Redesigning a minibinder against SdhE, swap by swap

The target was the FAD assembly factor SdhE from Rhodobacterales.

Target sequence: MTDVEINTLKRLRLRSWRRGMKEMDLILGSYADAHLADLDAGTIELYEEMLTENDQELYRWVSGQAAPPPRFAPLVSEITAHMSDGLNKSRSS

The design site was a mostly helical surface, with a nonpolar middle bordered by polar and charged residues. The binder was a 79-residue helical protein.

Starting binder: HLSEEELEKMLEKIMKFLKIQAAVGRMLYKEQGMSEEEAEKRFKERFKEFIEEGVPEAKKYLEEFEPLLDEMFEEYILQ

The predicted pose of the binder on its target:
């Protein structure tokens, strides 16, 4: 991984944690920490584009309150799955 | 009057929302230092807002969801 790619990932992780809405901080920040380094270059470009969207819109998409634009639908689905998987791994009796 | 299919889709939408909010609530409680009382209040308030804005046909059943909310709060957020 090149220095440019590493710096891009660091920048995107920071932007994921610095939202205007606490739900979005946690949702996007945790997703970025867990998955961002594994995304291909095309998906990284989509992720960066999606981060420019309004936090209330992003929240509605991720929580299932509204459909995302079609280009973001696979990424939103991955983010939703990440959150659900976190619950399953964190469960204890 | 909701058909069987419409009811199933409505419940699926509600459960998807609750799992996302439970995951958020868990991080707030476990990782961000929010108190148990505030985490529970927030979890229930976000659900009420979601129903009122996004699933108004379920609004009359809000009280019926309370046992589910209590169970999910205990299982996913506290545990």
């Amino acid at each position: 991984m090149t220095d440019v790619e590493i710096n891009t990932l660091k920048r995107l992780r920071l932007r994921s944690w610095r939202r205007g809405m606490k739900e979005m901080d946690l949702i996007l920040g945790s997703y970025a920490d867990a998955h961002l380094a594994d995304l291909d270059a095309g998906t990284i470009e989509l992720y960066e584009e999606m981060l420019t969207e309004n936090d209330q819109e992003l929240y509605r998409w991720v929580s299932g309150q509204a459909a995302p634009p079609p280009r973001f639908a696979p990424l939103v689905s991955e983010i939703t799955a990440h959150m659900s998987d976190g619950l399953n791994k964190s469960r204890s009796s | 009057h909701l058909s069987e299919e419409e009811l199933e889709k409505m419940l699926e939408k509600i459960m998807k929302f609750l799992k996302i909010q439970a995951a958020v609530g868990r991080m707030l409680y476990k990782e961000q230092g929010m108190s148990e009382e505030e985490a529970e209040k927030r979890f229930k308030e976000r659900f009420k807002e979601f129903i009122e804005e996004g699933v108004p046909e379920a609004k009359k059943y809000l009280e019926e969801f309370e046992p589910l909310l209590d169970e999910m709060f205990e299982e996913y957020i506290l545990q």

Every structure and binding outcome here was computed, and none was measured. Swaps always refer to the binder, and the residues they touched belong to the target.

The first step was p.Lys13Leu, in the binder's first helix, where the lysine only grazed target Gly64 and Gln65. It came out far behind in the prediction. No reliable pose emerged, a result such slight contact did not explain.

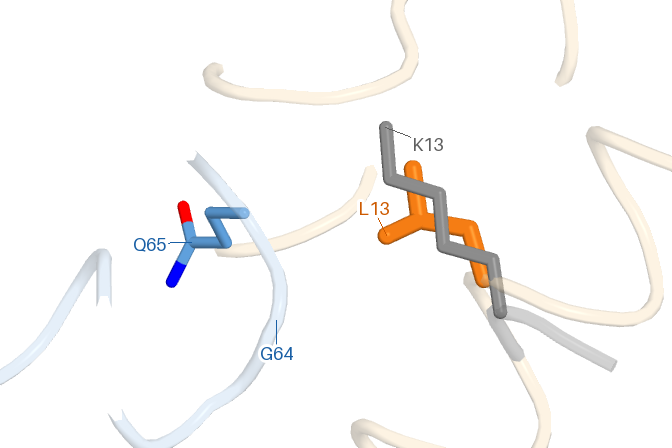
The p.Lys13Leu swap beside target Gly64 and Gln65, with the old side chain gray, the new one orange and target residues blue. Dashes in these pictures mark polar contacts in a single prediction; the description keeps to bonds found in a majority of the models.

Next, p.Lys13Glu/p.Gln79Asn reversed the charge beside that target loop and shortened the binder's last residue, which had no stable contact. The calculation strongly disfavored the pair. The binder could not be placed with confidence, and neither swap could be singled out.

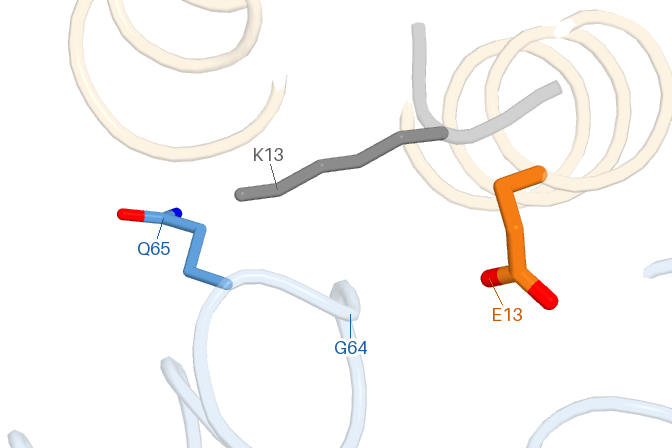
The p.Lys13Glu swap near target Gly64 and Gln65.

The swap p.Ile20Tyr replaced a first-helix residue resting against target Thr80 and Met83. This design fell far behind in the prediction. Its pose was uncertain, perhaps because a bulky ring with a hydroxyl could not fit where the compact isoleucine had.

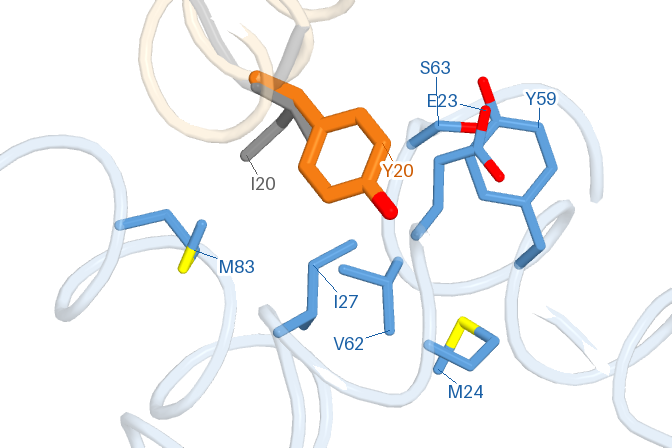
The p.Ile20Tyr variant laid onto the earlier pose, among target residues including Tyr59, Val62, Ser63 and Met83.

With p.Lys13Thr/p.Phe50Tyr, the lysine changed again, along with a second-helix ring lying against target Gln65. The prediction stayed about level, and the running best was kept. Thr13 made no lasting contact, while Tyr50 still met Gln65. Apparently the lysine's charge was not essential, at least in this pairing.

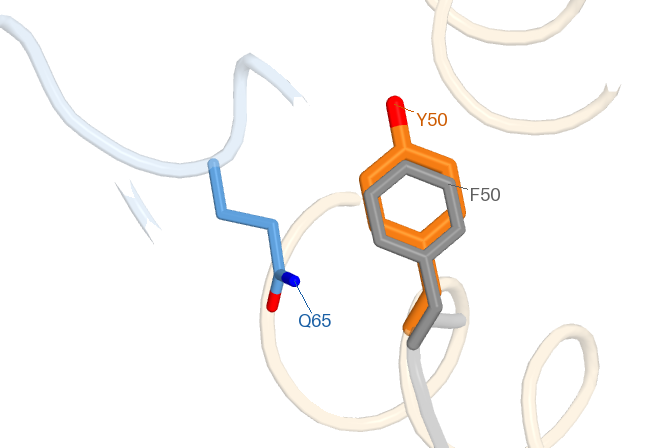
The p.Phe50Tyr swap beside target Gln65.

In p.Leu28Tyr/p.Gln32Trp, rings replaced a leucine touching target Lys22 and Leu26 and a loop glutamine also touching Leu26. The pair was heavily disfavored by the calculation. No dependable pose was found; two large neighbors may have crowded this edge.

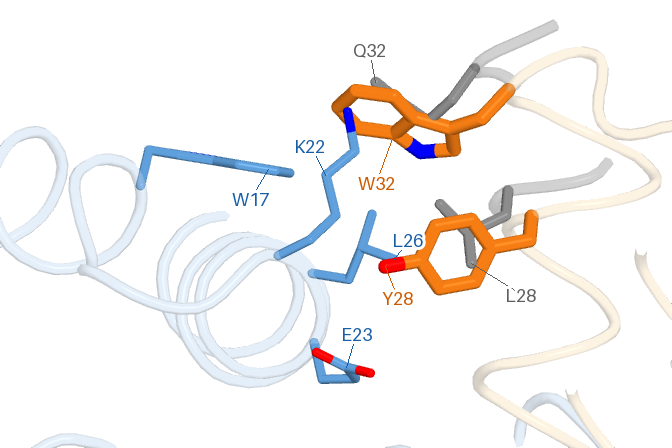
The p.Leu28Tyr/p.Gln32Trp swaps near target Trp17, Lys22, Glu23 and Leu26.

Then came p.Val24Arg/p.Tyr76Phe. The valine sat against target Glu23 and Ile27, and the third-helix tyrosine against Leu87 and Arg91. The prediction put this variant far behind. It had no convincing pose. Burying a long, charged arginine was a plausible cause, though the lost hydroxyl could also have mattered.

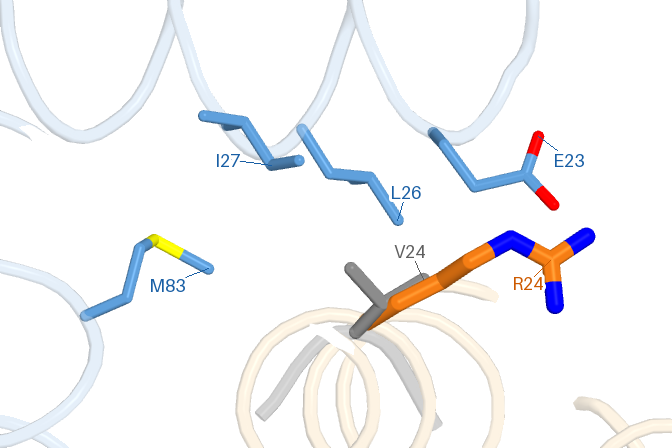
The p.Val24Arg variant laid onto the earlier pose, near target Glu23, Leu26, Ile27 and Met83.

The step p.Ala23Ile/p.Arg26Val changed an alanine tucked against target Met83 and Leu87 and an arginine reaching Ser90. It was disfavored by a wide margin. The modelled placement was unreliable. Isoleucine may have needed more room than alanine left, and valine lacked arginine's reach.

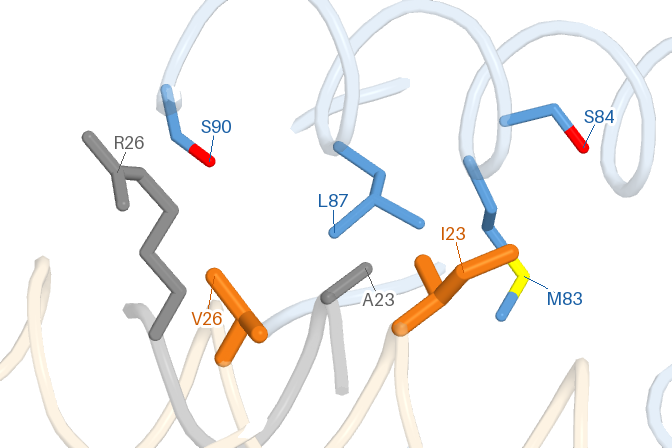
The p.Ala23Ile/p.Arg26Val swaps near target Met83, Ser84, Leu87 and Ser90.

Next was p.Ala22Lys/p.Glu75Leu. The alanine touched target Leu87, and the third-helix glutamate formed a salt bridge with Arg91. The design came out behind in the prediction. Neither new residue held a contact, and the binder shifted, gaining a salt bridge from its Glu53 to target Arg60 but losing packing on target Gly64, Thr80 and Met83. The original seating probably depended on one or both old residues.

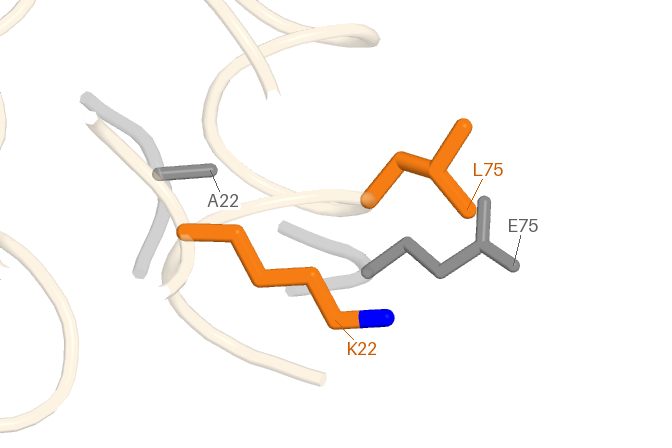
The p.Ala22Lys/p.Glu75Leu swaps, with the old binder laid onto the new pose.

On its own, p.Gln21Val replaced a first-helix glutamine that hydrogen-bonded to target Tyr59. The calculation disfavored it. Valine barely reached the tyrosine and had no polar tip, so the missing bond was the likely cost.

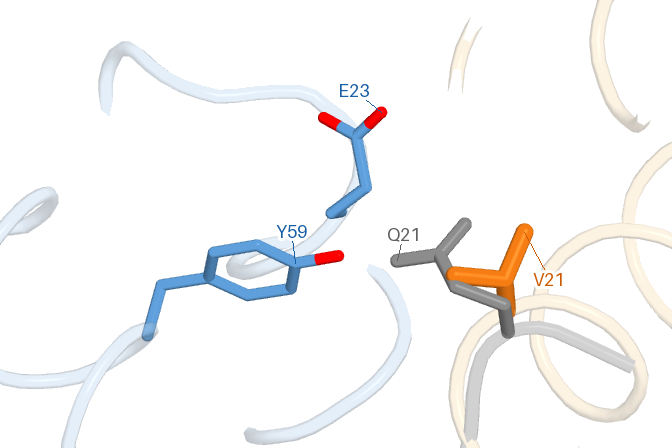
The p.Gln21Val swap near target Glu23 and Tyr59.

The pair p.Val24Asn/p.Gln79His revisited the valine against target Glu23 and Ile27 and the contact-free final residue. It landed far behind in the prediction. No trustworthy pose remained. Asparagine, like arginine, put a polar group beside Ile27, suggesting that this position needed nonpolar packing, although neither was tested alone.

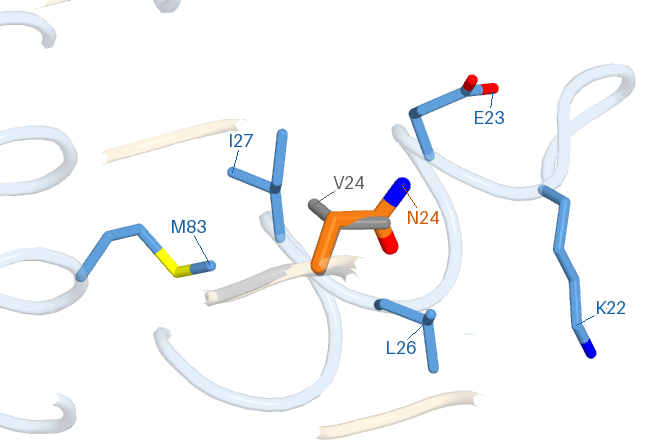
The p.Val24Asn variant laid onto the earlier pose, near target Glu23, Leu26, Ile27 and Met83.

The swap p.Lys16His altered a first-helix lysine lying against target Gly64. It came out ahead in the prediction and became the running best. Histidine hydrogen-bonded to the backbone of target Val62 and packed against Ser63 and Thr80. Its compact polar ring probably suited this spot by offering both a bond and a flat packing surface.

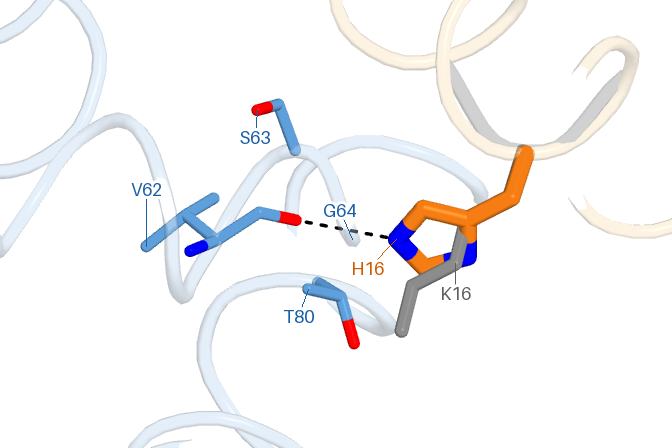
The p.Lys16His swap among target Val62, Ser63, Gly64 and Thr80.

On that background, p.Ala23Gln/p.Lys59Gln changed the alanine against target Met83 and Leu87 and a loop lysine with no steady partner. The calculation went strongly against it. Gln23 kept both contacts and added target Gly86, while Gln59 remained unengaged. Binder Met27 lost target Met83, however, hinting that the larger residue disturbed nearby packing.

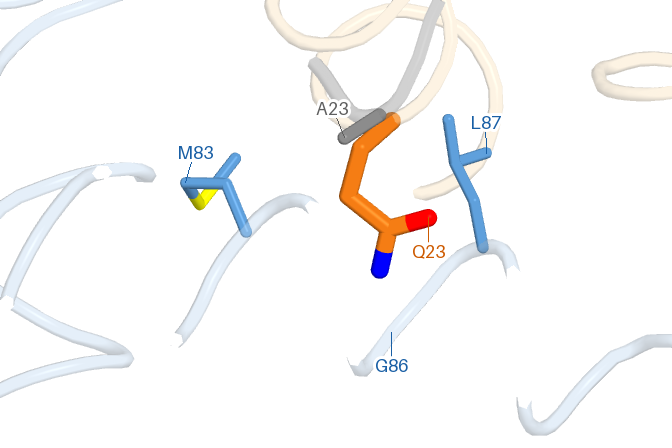
The p.Ala23Gln swap near target Met83, Gly86 and Leu87.

Next came p.Lys19Thr/p.Val24Ile, at a lysine now just brushing target Leu87 and the valine against Glu23 and Ile27. The calculation favored the pair, and both joined the running best. Thr19 settled against target Ser84, and Ile24 kept valine's partners. Binder His16 also reached target Gly64, and binder Phe17 reached Gln65. A snugger fit seemed likely, with the credit undivided between the swaps.

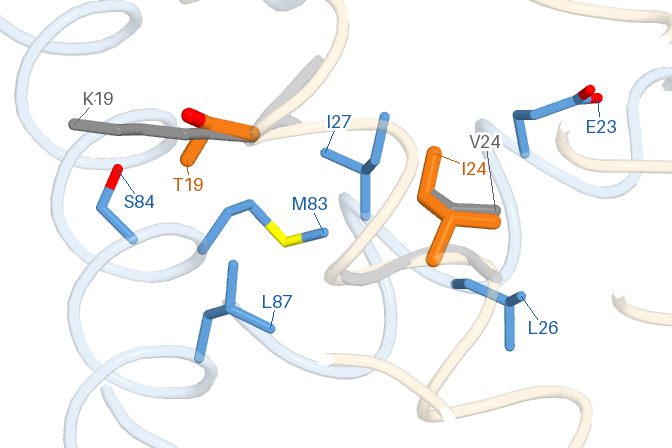
The p.Lys19Thr/p.Val24Ile swaps near target Glu23, Ile27, Ser84 and Leu87.

The step p.His16Thr/p.Ala23Leu replaced the histidine bonded to target Val62 and the alanine against Met83. It trailed the running best by far in the prediction. Thr16 only grazed target Ser63, while Leu23 touched Met83 and Leu87. Losing the histidine's bond and packing probably hurt, and position 23 may again have been overfilled.

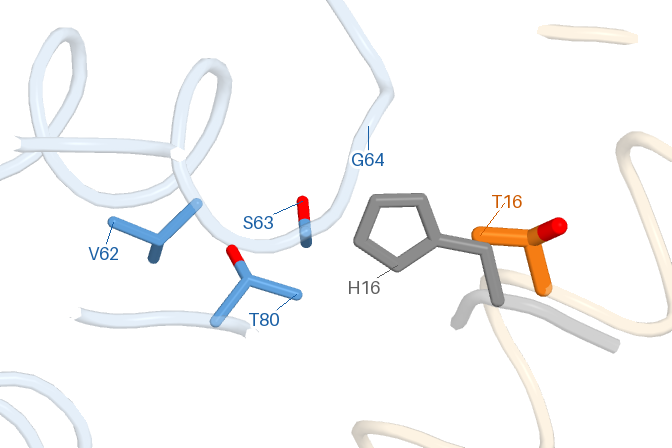
The p.His16Thr swap near target Val62, Ser63, Gly64 and Thr80.

In p.Gln21Met/p.Met27Gln, the glutamine bonded to target Tyr59 traded identities with a methionine spanning Leu26 and Met83. The exchange was strongly disfavored by the calculation. Met21 touched Tyr59 without bonding, Gln27 kept only Leu26, and other contacts with the target's Gly64 and Gln65 loosened. Each side chain seemed to have received its neighbor's chemistry at the expense of its own job.

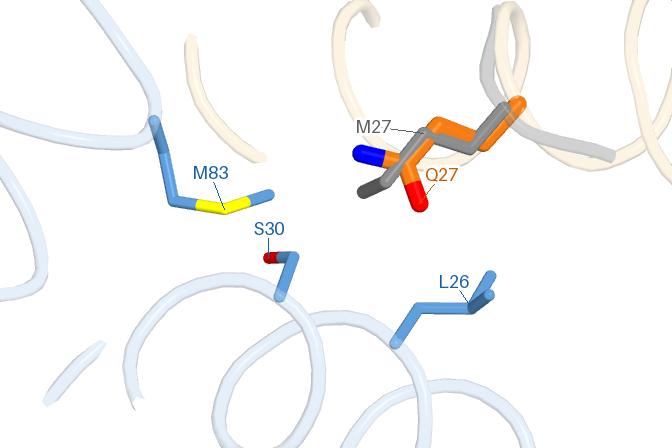
The p.Met27Gln swap near target Leu26, Ser30 and Met83.

Then p.Gln21Glu/p.Gly54Thr changed the same partner of target Tyr59 and a second-helix glycine with no stable contact. This design moved ahead in the prediction, and both swaps were carried forward. Glu21 preserved the hydrogen bond, Thr54 bonded to and packed against target Gln65, and binder Ile20 gained target Val62. The added polar contact may have helped, but neither swap was isolated.

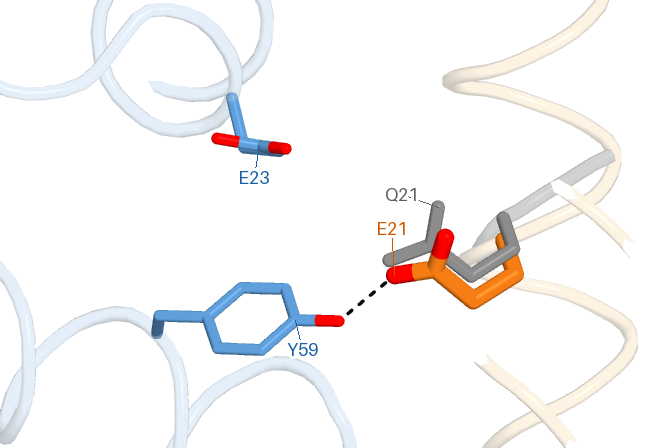
The p.Gln21Glu swap near target Glu23 and Tyr59.

The pair p.Lys13Asp/p.Glu21Leu replaced the lysine skimming target Gly64 and the glutamate bonded to Tyr59. The prediction placed it far behind. Asp13 had no lasting contact, and Leu21 scarcely touched Tyr59. As with valine and methionine, the absent hydrogen bond was a likely contributor.

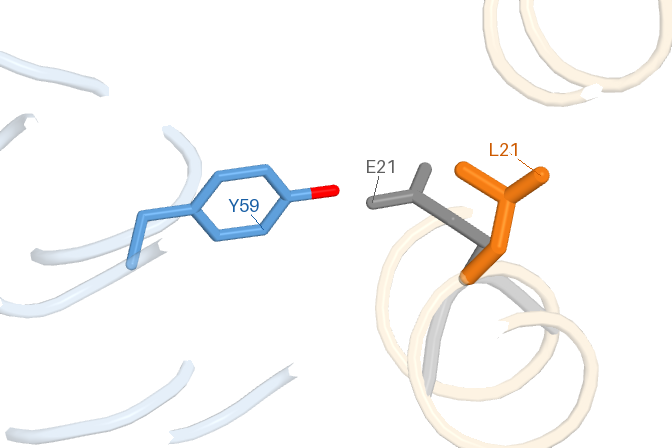
The p.Glu21Leu swap beside target Tyr59.

With p.Glu75Tyr, the glutamate forming a salt bridge to target Arg91 became aromatic. The calculation showed no real preference, so the glutamate stayed. Tyrosine hydrogen-bonded to Arg91 and packed against it, apparently standing in for the salt bridge as the earlier leucine had not.

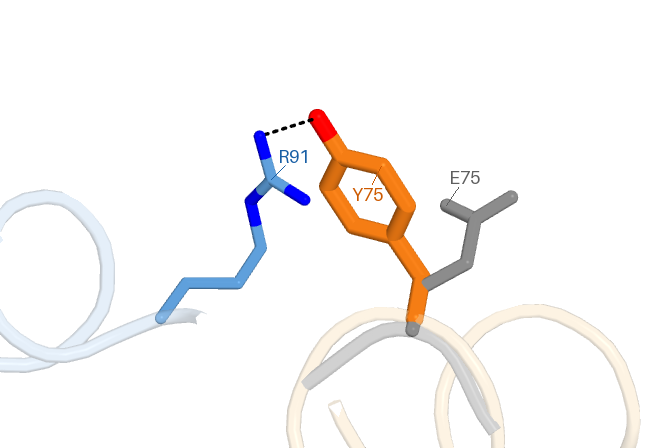
The p.Glu75Tyr swap beside target Arg91.

The step p.Lys13Gln/p.Phe17Ile changed the lysine near target Gly64 and a first-helix ring touching Ser63 and Gln65. It came out far behind in the prediction. Gln13 held no contact, Ile17 kept only Ser63, and binder Thr54 lost its bond to target Gln65. The ring may have supported the fit along this loop, though the lysine swap could have contributed.

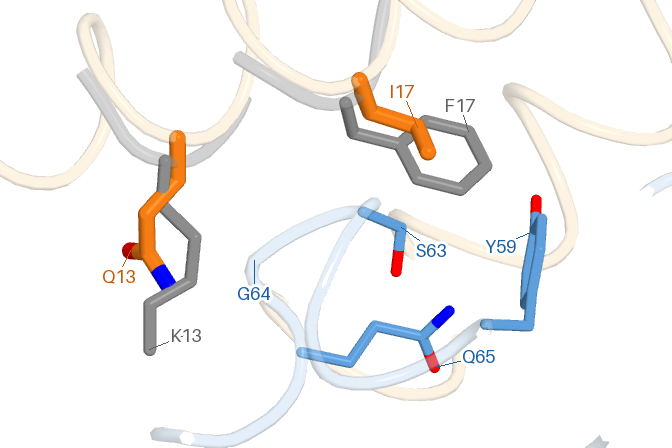
The p.Lys13Gln/p.Phe17Ile swaps near target Tyr59, Ser63, Gly64 and Gln65.

The overall best was p.Lys16His/p.Lys19Thr/p.Gln21Glu/p.Val24Ile/p.Gly54Thr. It finished far ahead of the start in the prediction, with a confidently modelled interface.

Final binder: HLSEEELEKMLEKIMHFLTIEAAIGRMLYKEQGMSEEEAEKRFKERFKEFIEETVPEAKKYLEEFEPLLDEMFEEYILQ

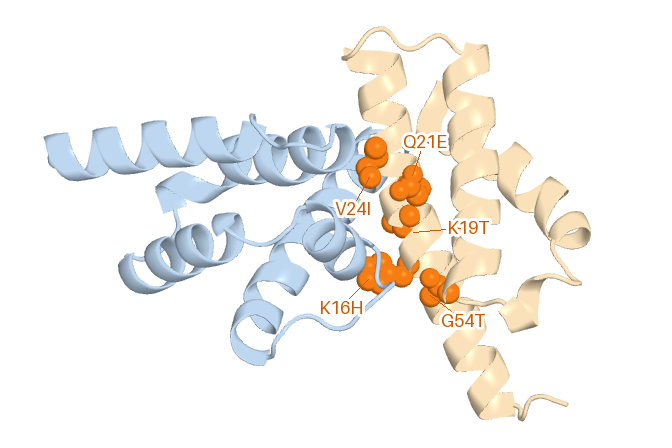
The final complex, with the target pale blue, the binder pale orange and the side chains that differ from the start as orange spheres.

The predictions favored a first helix with a closely fitted nonpolar face: binder Ile20, Ala23, Ile24, Met27 and Leu28 across target Leu26, Ile27 and Met83. Around it, they favored histidine at binder position 16 to bond with the target Val62 backbone, and glutamine or glutamate at 21 for target Tyr59. The best model also placed binder Phe17 and Thr54 against target Gln65, and binder Thr19 against target Ser84. Binder Arg42 and Arg46, never varied, paired with target Glu23, while either glutamate or tyrosine at binder position 75 served target Arg91.

The calculation disfavored tyrosine at binder position 20, leucine at 13 and nonpolar residues at 21. On the less certain evidence of paired swaps, it also argued against anything larger than alanine at 23, polar residues at 24 or 27, losing the ring at 17, and bulky rings at both 28 and 32.